The target was an acyl-CoA thioesterase from Streptomyces: MSPNEPSPNEYSPDEASSGPPSSTDGPASRPPLGEPPSGPYSVDRLIRFQHCDPAGIVFYPQYLFMLNEVLEDWFEEHLGIDYAGMFTTRRIGIPTIRLECDFVGPSRVGDRVRFSLDLRRIGKSSFELHYLCAGVEKSDVRVRMRAVLVFMSLTSHTSVPVPEDIRAAMERCLNPATDPSADGAR

The starting design was a 67-residue minibinder: GLRIRLDYDFEKDEVEITIDQDGKEITIKLNPDYDVKFKQVGNYLLIEIKKKGSDKILQILINNSFS

Modelled complex:
Amino acid sequence: MSPNEPSPNEYSPDEASSGPPSSTDGPASRPPLGEPPSGPYSVDRLIRFQHCDPAGIVFYPQYLFMLNEVLEDWFEEHLGIDYAGMFTTRRIGIPTIRLECDFVGPSRVGDRVRFSLDLRRIGKSSFELHYLCAGVEKSDVRVRMRAVLVFMSLTSHTSVPVPEDIRAAMERCLNPATDPSADGAR
Amino acid sequence: GLRIRLDYDFEKDEVEITIDQDGKEITIKLNPDYDVKFKQVGNYLLIEIKKKGSDKILQILINNSFS
């Protein structure tokens, strides 16, 4: 069954990535989510009515839309990679092949939250990100997410190695523990 | 709390969805023979799963509210 039938309002944003990657990693082998990331990249967002159900609580799939925006911002702002050009000119997509998301506590309309993104691993064609969403005022956790993404040719619909310019940028991020300025919130 | 896990095998166009809410776990394996829709129904996330050509719809409701 292909999950690509639903409309955007009826579909998780991570599953909206076109073109599947090739992968041998089994879903049952993934460990539970670990500690929240304290990586060097974060952005603050205002929770708006458009994110919420009628009770004013963020509707779960909206977190996935917001986290995808954070991923795009990370490519542009932190890696220095033209995200749109990657798709339109280079013809490379980055579909998600594994996603694990813990919804820990509610966010309400008007809340300010901080999304943090930490690069954990770079493979031949893949990379793993850990995300955290926490309230700005109390640093209380709302969502934890782990995602594995694969670089894929949009022409052949097969996985490709991480492009060298992107790999170089990602490798600069991969060792934040050896950089004293990498303690999160920038 | 609620945990959702997705694993996608694009060679087979198969997805596995695991939903764990308060220790009650459901695992669903889907292939191209199924249609899946995600809908907001009041305070719930509704997941509808239908095998193509069938009149039967499996519905899974997830409570979006914490209190």
């Amino acid at each position: 069954m292909s999950p690509n039938e639903p409309s955007p309002n009826e579909y998780s944003p991570d599953e909206a990535s076109s073109g599947p990657p090739s992968s041998t990693d089994g879903p049952a082998s993934r460990p539970p989510l670990g500690e929240p990331p304290s990586g060097p990249y974060s952005v603050d967002r205002l929770i708006r009515f458009q994110h919420c159900d009628p009770a004013g609580i963020v509707f779960y799939p909206q977190y996935l839309f917001m986290l995808n925006e954070v991923l795009e911002d990370w490519f542009e702002e932190h890696l220095g990679i033209d995200y749109a050009g990657m798709f339109t000119t280079r013809r490379i997509g980055i579909p998600t092949i594994r996603l694990e998301c813990d919804f820990v506590g509610p966010s309400r309309v008007g809340d300010r939250v901080r999304f943090s993104l930490d690069l954990r691993r770079i493979g031949k064609s893949s990379f793993e990100l850990h995300y955290l969403c926490a309230g700005v005022e109390k640093s209380d956790v709302r969502v934890r997410m782990r995602a594995v993404l694969v670089f894929m040719s949009l022409t052949s619909h097969t996985s490709v190695p991480v492009p060298e310019d992107i790999r170089a940028a990602m490798e600069r991020c991969l060792n934040p523990a050896t950089d004293p300025s990498a303690d999160g919130a920038r | 709390g609620l945990r959702i896990r997705l694993d996608y095998d694009f060679e087979k166009d198969e997805v596995e969805i695991t939903i764990d809410q308060d220790g009650k776990e459901i695992t669903i394996k889907l292939n191209p023979d199924y249609d899946v829709k995600f809908k907001q129904v009041g305070n719930y996330l509704l997941i509808e799963i239908k095998k193509k050509g069938s009149d039967k719809i499996l519905q899974i409701l997830i409570n979006n509210s914490f209190s």

The site centred on a target strand running from Ile97 to Phe103. The binder's first strand lay alongside it, with binder Leu2, Ile4, Leu6 and Tyr8 making backbone hydrogen bonds to target Phe103, Cys101, Leu99 and Ile97, respectively. Binder Arg3 and Asp7 added salt bridges to target Asp102 and Arg98. Nearby, binder Gln40, Leu45, Asn64 and Phe66 covered a patch that included target Asp53, Phe59, Tyr60 and Pro61. All structures and outcomes here were predicted by a model, so real binding may differ.

The first design carried Asp35Leu, in the binder's fourth strand, where the aspartate had no lasting contact with the target. When introduced into this binder, the edit was predicted to impair binding. The model could not place the variant reliably, so no contacts explained the loss, and the starting design remained the running best.

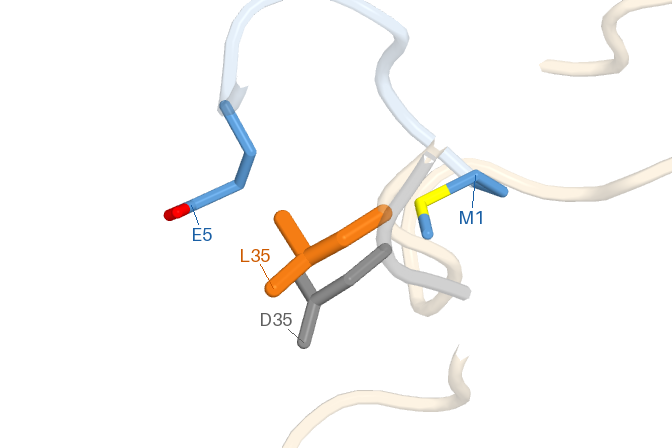
Asp35Leu is shown with the old side chain in gray, the new one in orange, and target Met1 and Glu5 in blue. Dashes in these pictures mark polar contacts in a single prediction; the discussion ignores those that don't recur across predictions.

Next came Pro32Gly/Phe38Tyr/Phe66Asn. Binder Pro32 and Phe38 had no regular target partners, while Phe66 rested against target Tyr60 and the stretch from Phe103 to Pro106. These edits were expected to lower affinity, and no dependable binding pose emerged. Taking an aromatic ring off a largely nonpolar patch was a plausible cause, though the other edits could have contributed.

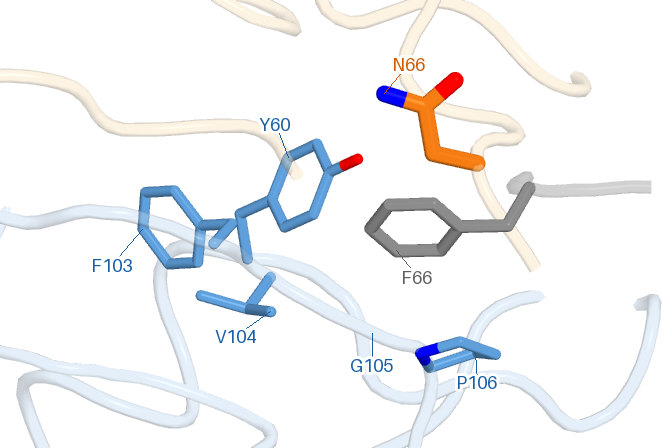
Phe66Asn is shown with target Tyr60 and Phe103 through Pro106.

Leu2Asn/Phe38Asp/Phe66Ser changed the same two phenylalanines along with binder Leu2, which touched target Tyr60 and Phe103. The predicted effect was weaker binding. The binder's position became uncertain. Three hydrophobic side chains had turned polar at once, so the cost may have come from the interface, the binder's fold, or both.

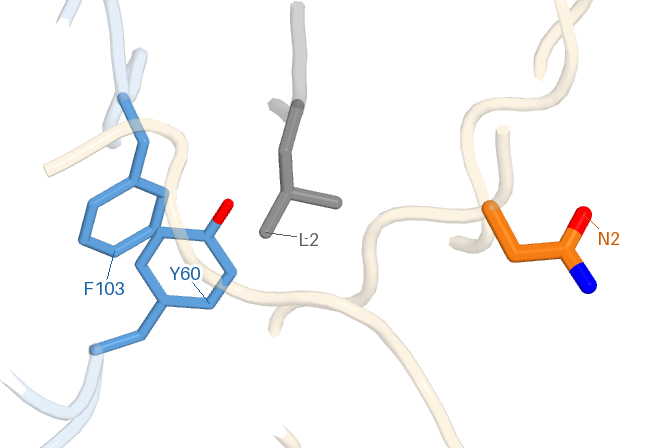
Leu2Asn is shown with target Tyr60 and Phe103.

Leu2Tyr altered only that leucine, with its side chain against target Tyr60 and Phe103 and its backbone bonded to the latter. As a result, computed affinity decreased. There was no trustworthy pose to inspect, but a bulky, rigid ring may have fitted poorly beside the target's two aromatic residues.

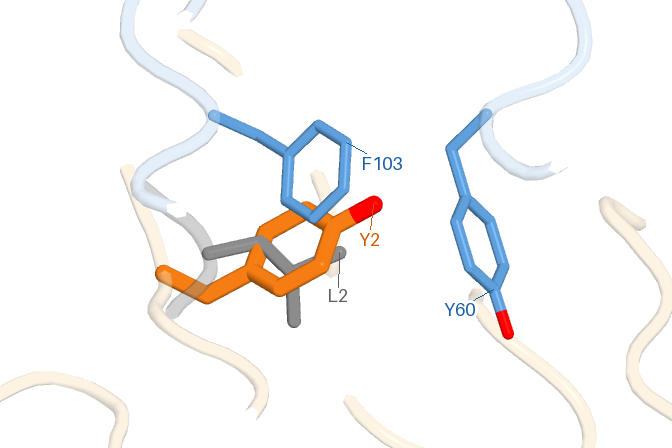
Leu2Tyr is shown beside target Tyr60 and Phe103.

Leu30Ile lay in the binder's third strand, where the leucine made no consistent target contact. With this edit, affinity was predicted to increase, and the design became the running best. The isoleucine had no consistent contact either, but the pose shifted: binder Tyr8 now leaned on target Ile97, and binder Gln40 lost its packing with target Asp53. Beta-branched residues suit strands, so the benefit may have come indirectly through the binder's own sheet.

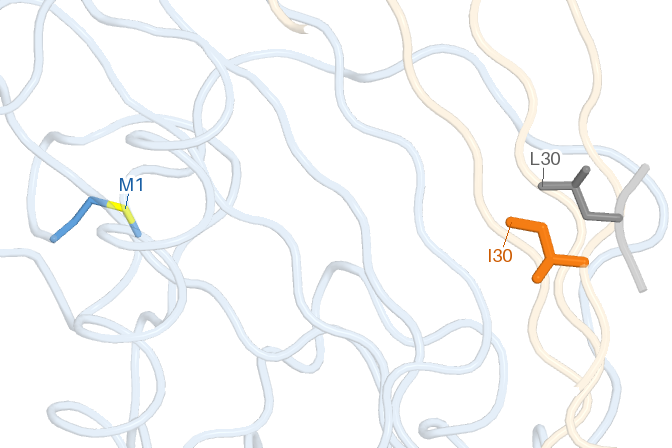
Leu30Ile is shown with target Met1.

On that background, Phe10Pro/Ser65Val changed two loop residues. Binder Phe10 sat among target Ile97, Val150, Met152, Thr158 and Ser159, while binder Ser65 just grazed target Tyr60. The prediction was a large decline from the running best, with no reliable placement of the binder. Proline would have offered much less hydrophobic surface and constrained the loop, but its share of the loss could not be separated from the valine's.

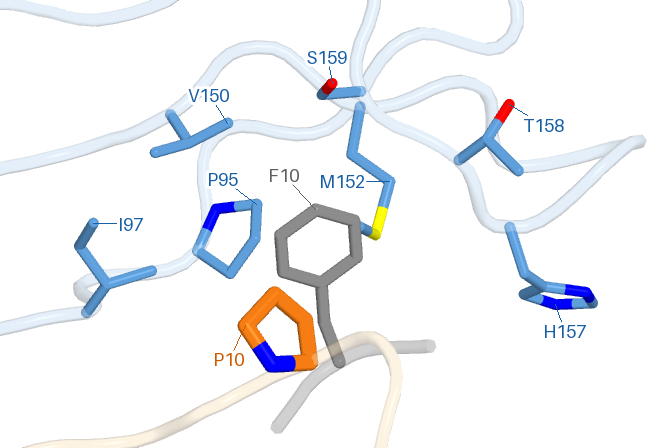
Phe10Pro is shown with target residues including Ile97, Val150, Met152 and Thr158.

Gln21Ile/Ser65Val replaced two polar binder residues that each brushed target Tyr60. In this binder, the pair was predicted to impair binding severely, and the model settled on no clear pose. Ser65Val had now appeared in two large declines, suggesting that a branched side chain might disturb that loop, although it was never tested alone.

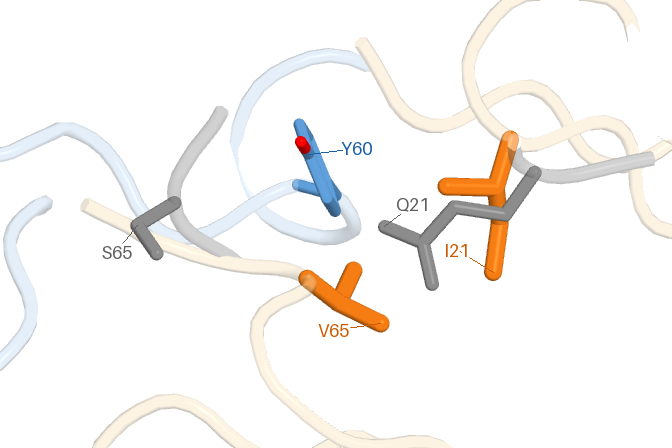
Gln21Ile/Ser65Val is shown with target Tyr60.

Asn64Tyr replaced a binder asparagine that hydrogen-bonded to target Asp53 and the backbone of target Val58 and Tyr60, while lying against Phe59 and Tyr60. The edit was expected to lower affinity sharply. No convincing complex was obtained. The short amide probably matched a compact set of polar partners that a long aromatic side chain could not satisfy.

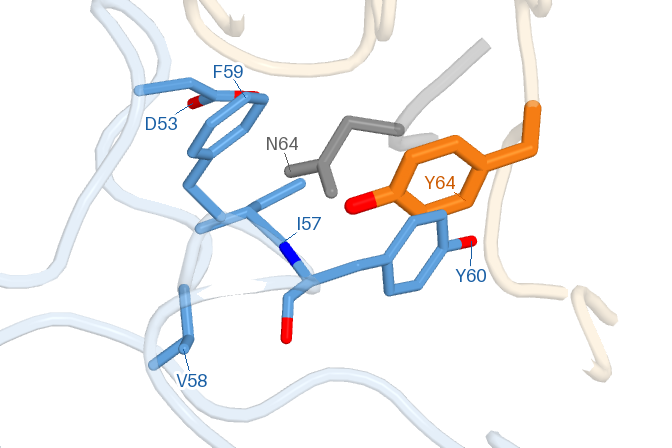
Asn64Tyr is shown with target Asp53 and Ile57 through Tyr60.

Tyr8Phe removed the hydroxyl from a binder residue that met target Ile97 through both packing and a backbone hydrogen bond. The modelled effect was weaker binding. Phenylalanine kept both interactions, and the shifted pose even added packing between binder Asp7, Phe10 and Gln40 and target Arg98, Thr96 and Asp53, respectively. The contacts did not account for the decline.

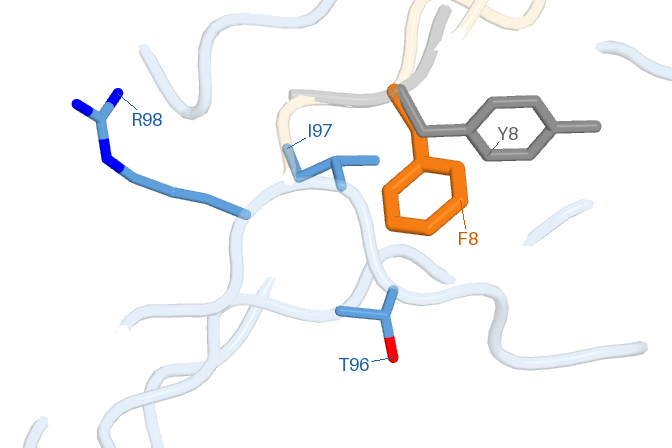
Tyr8Phe is shown with target Thr96, Ile97 and Arg98.

Ile4Leu changed a first-strand residue that touched target Phe103 and paired with the backbone of target Cys101. As a result, predicted affinity increased, and the edit joined Leu30Ile in the running best. Leucine kept the backbone bond but lay against target Leu99, so its branch, farther from the backbone, may have suited this surface better. As the pose adjusted, binder Gln40 gained a hydrogen bond to the backbone of target Cys52, binder Arg3 lost its salt bridge and packing with target Glu100, and binder Arg5 came close to the like charge of target Arg98.

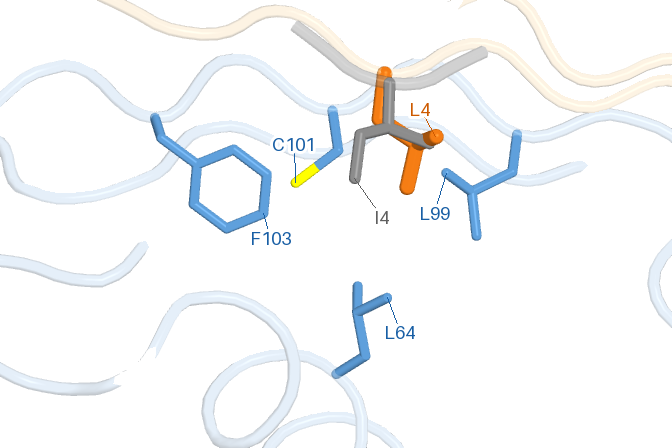
Ile4Leu is shown with target Leu64, Leu99, Cys101 and Phe103.

Val15Leu enlarged a residue in the binder's second strand that had no stable target contact. With it, affinity was expected to decrease. Leucine likewise found no partner, but the binder moved, losing the salt bridge from its Asp7 to target Arg98 and the contact from its Phe10 to target Pro95. Those losses may have outweighed any relief from binder Arg5 also leaving target Arg98.

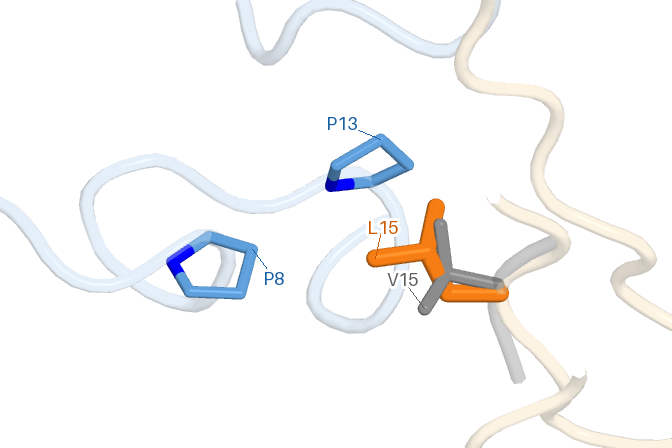
Val15Leu is shown with target Pro8 and Pro13.

Leu4Ile/Ile62Val reverted the binder leucine lying on target Leu99 and shortened a sixth-strand residue with no persistent target contact. The computed result was a steep decline from the running best, and the pose was left unresolved. Giving up the leucine's fit probably contributed, though this design could not apportion the loss.

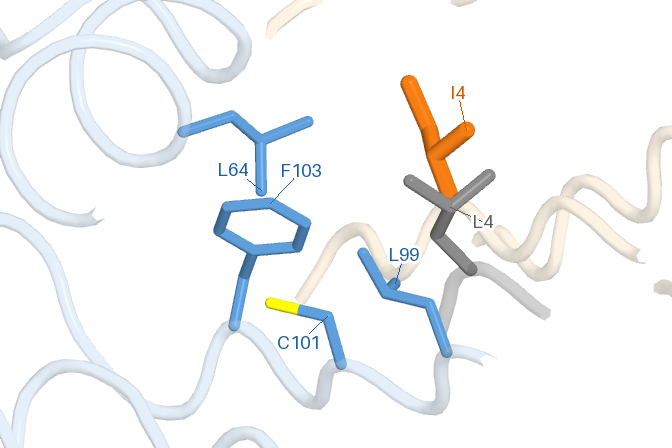
Leu4Ile is shown with target Leu64, Leu99, Cys101 and Phe103.

Arg5Ile/Phe66Tyr changed the binder arginine near target Arg98 and the ring resting on target Tyr60, Val104, Gly105 and Pro106. Introduced together, the edits were predicted to improve binding, and both were carried forward. Binder Ile5 lay against target Glu100, while Tyr66 kept the old ring's partners and added target Phe103. In the shifted pose, binder Asp7 packed against target Arg98, although hydrogen bonds from binder Gln40 to target Cys52 and from the binder's Asn64 backbone to target Tyr60 were lost. Less charge repulsion, broader aromatic packing, or both could have explained the gain.

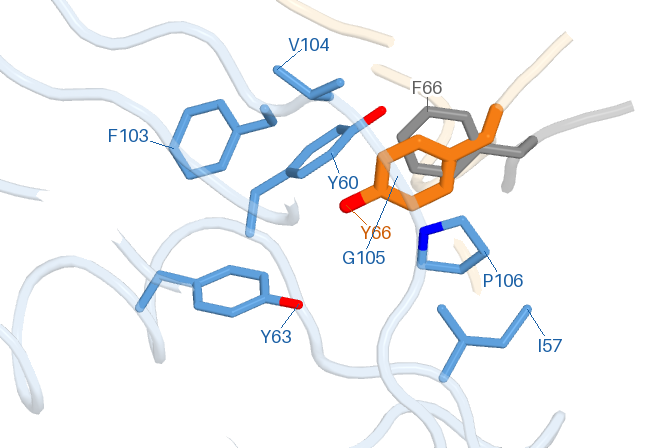
Phe66Tyr is shown with target Ile57, Tyr60, Tyr63 and Phe103 through Pro106.

Asp55Lys/Gln59Arg/Ile60Val covered a loop position and two sixth-strand positions in the binder, none in sustained contact with the target. The combination was expected to raise affinity, and it became the running best. The pose shifted, but the new residues made no sustained contacts either. The added positive charge or altered packing within the binder might have helped, but the interface offered no explanation.

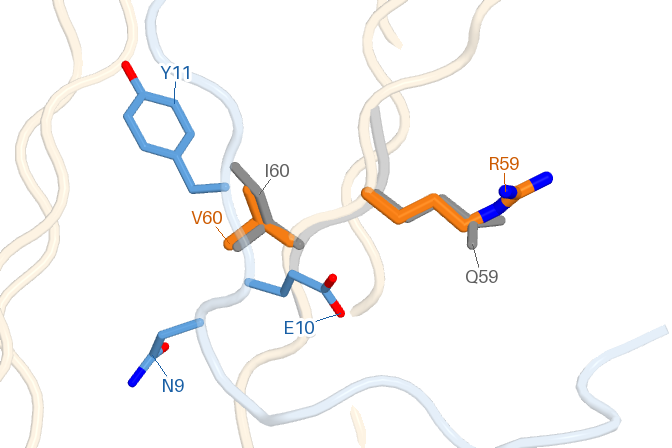
Gln59Arg/Ile60Val is shown with target Asn9, Glu10 and Tyr11.

In Leu4Ile/Phe10Pro/Thr27Ile, the outgoing leucine touched target Leu99 and the threonine had no regular partner. Binder Phe10 by then nestled among target Pro95, Ile97, Val150, Met152 and His157 through Ser159. The expected effect was weaker binding. Proline reached only target Ile97 and Met152, and binder Ile4 returned to target Phe103. Binder Glu11 left target Thr158, while binder Tyr8 gained packing with target Ile97. A poorly filled pocket was a reasonable suspect, alongside the reversion at position 4.

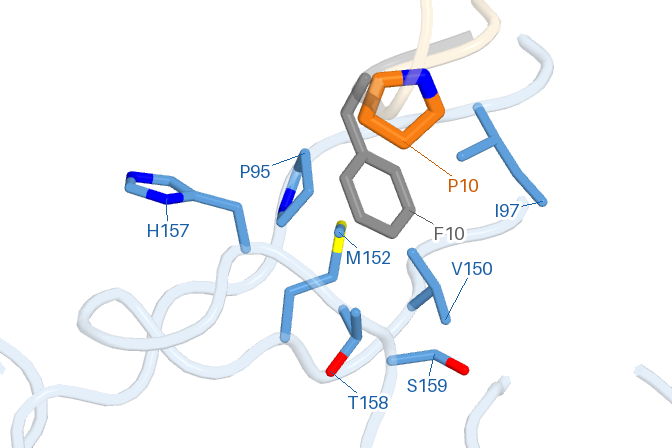
Phe10Pro is shown with target Pro95, Ile97, Val150, Met152 and His157 through Ser159.

Ile62Val was then tried alone, at a binder residue that now skimmed target Tyr60. As a result, modelled affinity decreased. Valine kept the same glancing contact, and the only loss was between binder Glu11 and target Thr158. The missing methyl group may have mattered for packing inside the binder.

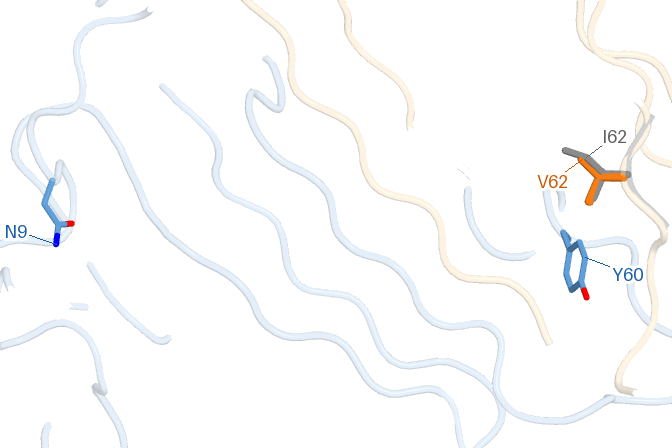
Ile62Val is shown with target Asn9 and Tyr60.

Ile49Val made the same substitution in the binder's fifth strand, at a residue with no lasting target contact. Affinity was predicted to stay about level, and the edit was not kept. The pose shifted, but valine also stayed clear of the target, and the position seemed to tolerate either side chain.

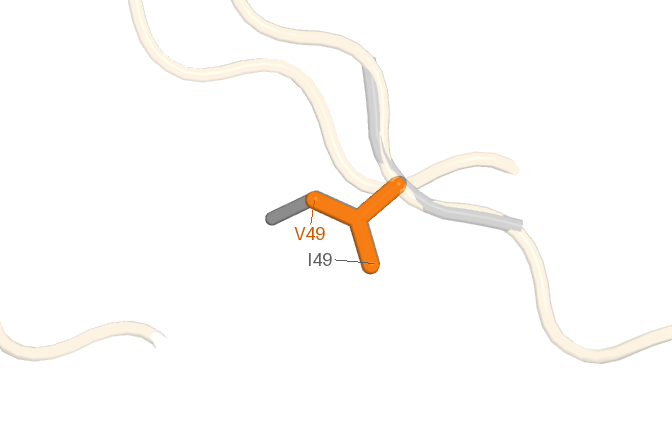
Ile49Val is shown with no target residue near enough to draw.

Leu4Ile/Ile62Val was applied again, this time to the updated running best, where binder Leu4 touched target Leu99 and binder Ile62 grazed target Tyr60. The prediction was a decline, though a smaller one than this pair had caused before. Binder Ile4 switched to target Phe103, Val62 settled against target Tyr60, and Ile30 met target Tyr11, while Phe10 lost target His157. The new contacts apparently did not compensate, consistent with the single-edit comparisons favoring leucine at 4 and isoleucine at 62.

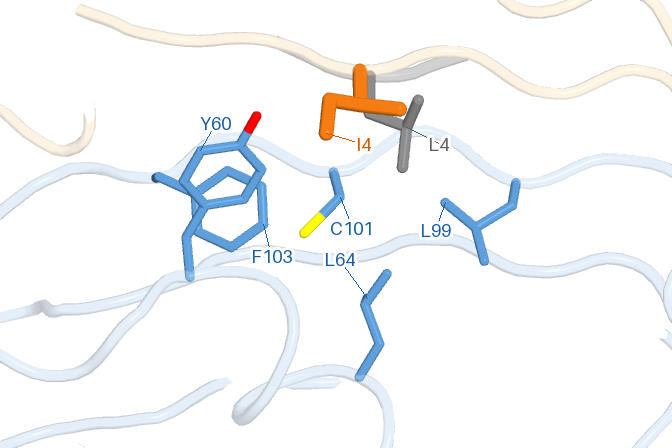
Leu4Ile is shown with target Tyr60, Leu64, Leu99, Cys101 and Phe103.

The best design overall carried Ile4Leu/Arg5Ile/Leu30Ile/Asp55Lys/Gln59Arg/Ile60Val/Phe66Tyr. It was predicted to bind far better than the starting design, and its interface was modelled with confidence.

Its sequence was: GLRLILDYDFEKDEVEITIDQDGKEITIKINPDYDVKFKQVGNYLLIEIKKKGSKKILRVLINNSYS

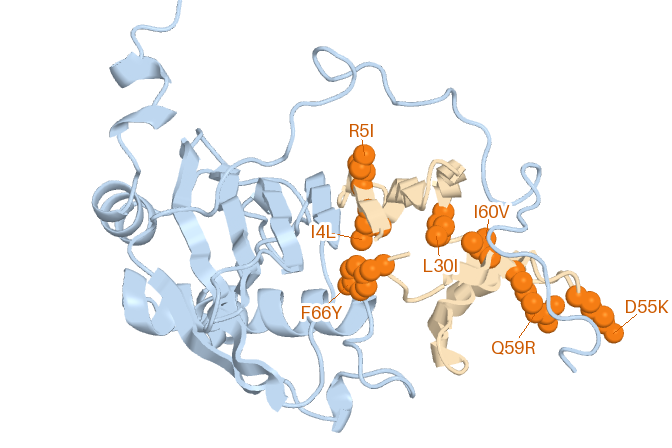
The final complex is shown with the target in pale blue, the binder in pale orange, and side chains that differ from the start as orange spheres.

For this target, the predictions favored a binder strand pairing with target Ile97 to Phe103 through the backbone at binder positions 2, 4, 6 and 8. Along it, they preferred leucine to tyrosine at 2, leucine to isoleucine at 4, and tyrosine to phenylalanine at 8. The best design also matched the target's charges, with binder Arg3 facing target Glu100 and Asp102, binder Asp7 facing target Arg98, and an uncharged residue at 5.

Around that strand, they favored an aromatic ring at binder position 10, against target Ile97, Val150 and Met152, and another at 66, against target Tyr60 and Phe103 to Pro106, although both positions were only edited in combination with others. Binder Asn64 supplied a small hydrogen-bonding side chain for target Asp53 and the nearby backbone, while binder Gln40 and Leu45 covered target Phe59. Behind the interface, binder Val15, Ile30 and Ile62 were each preferred to a close relative. The clearest single edit to avoid was a bulky tyrosine at 64. Proline at 10, valine at 65 and small polar residues at 2 or 66 also looked risky, since every design carrying them was predicted to bind more weakly.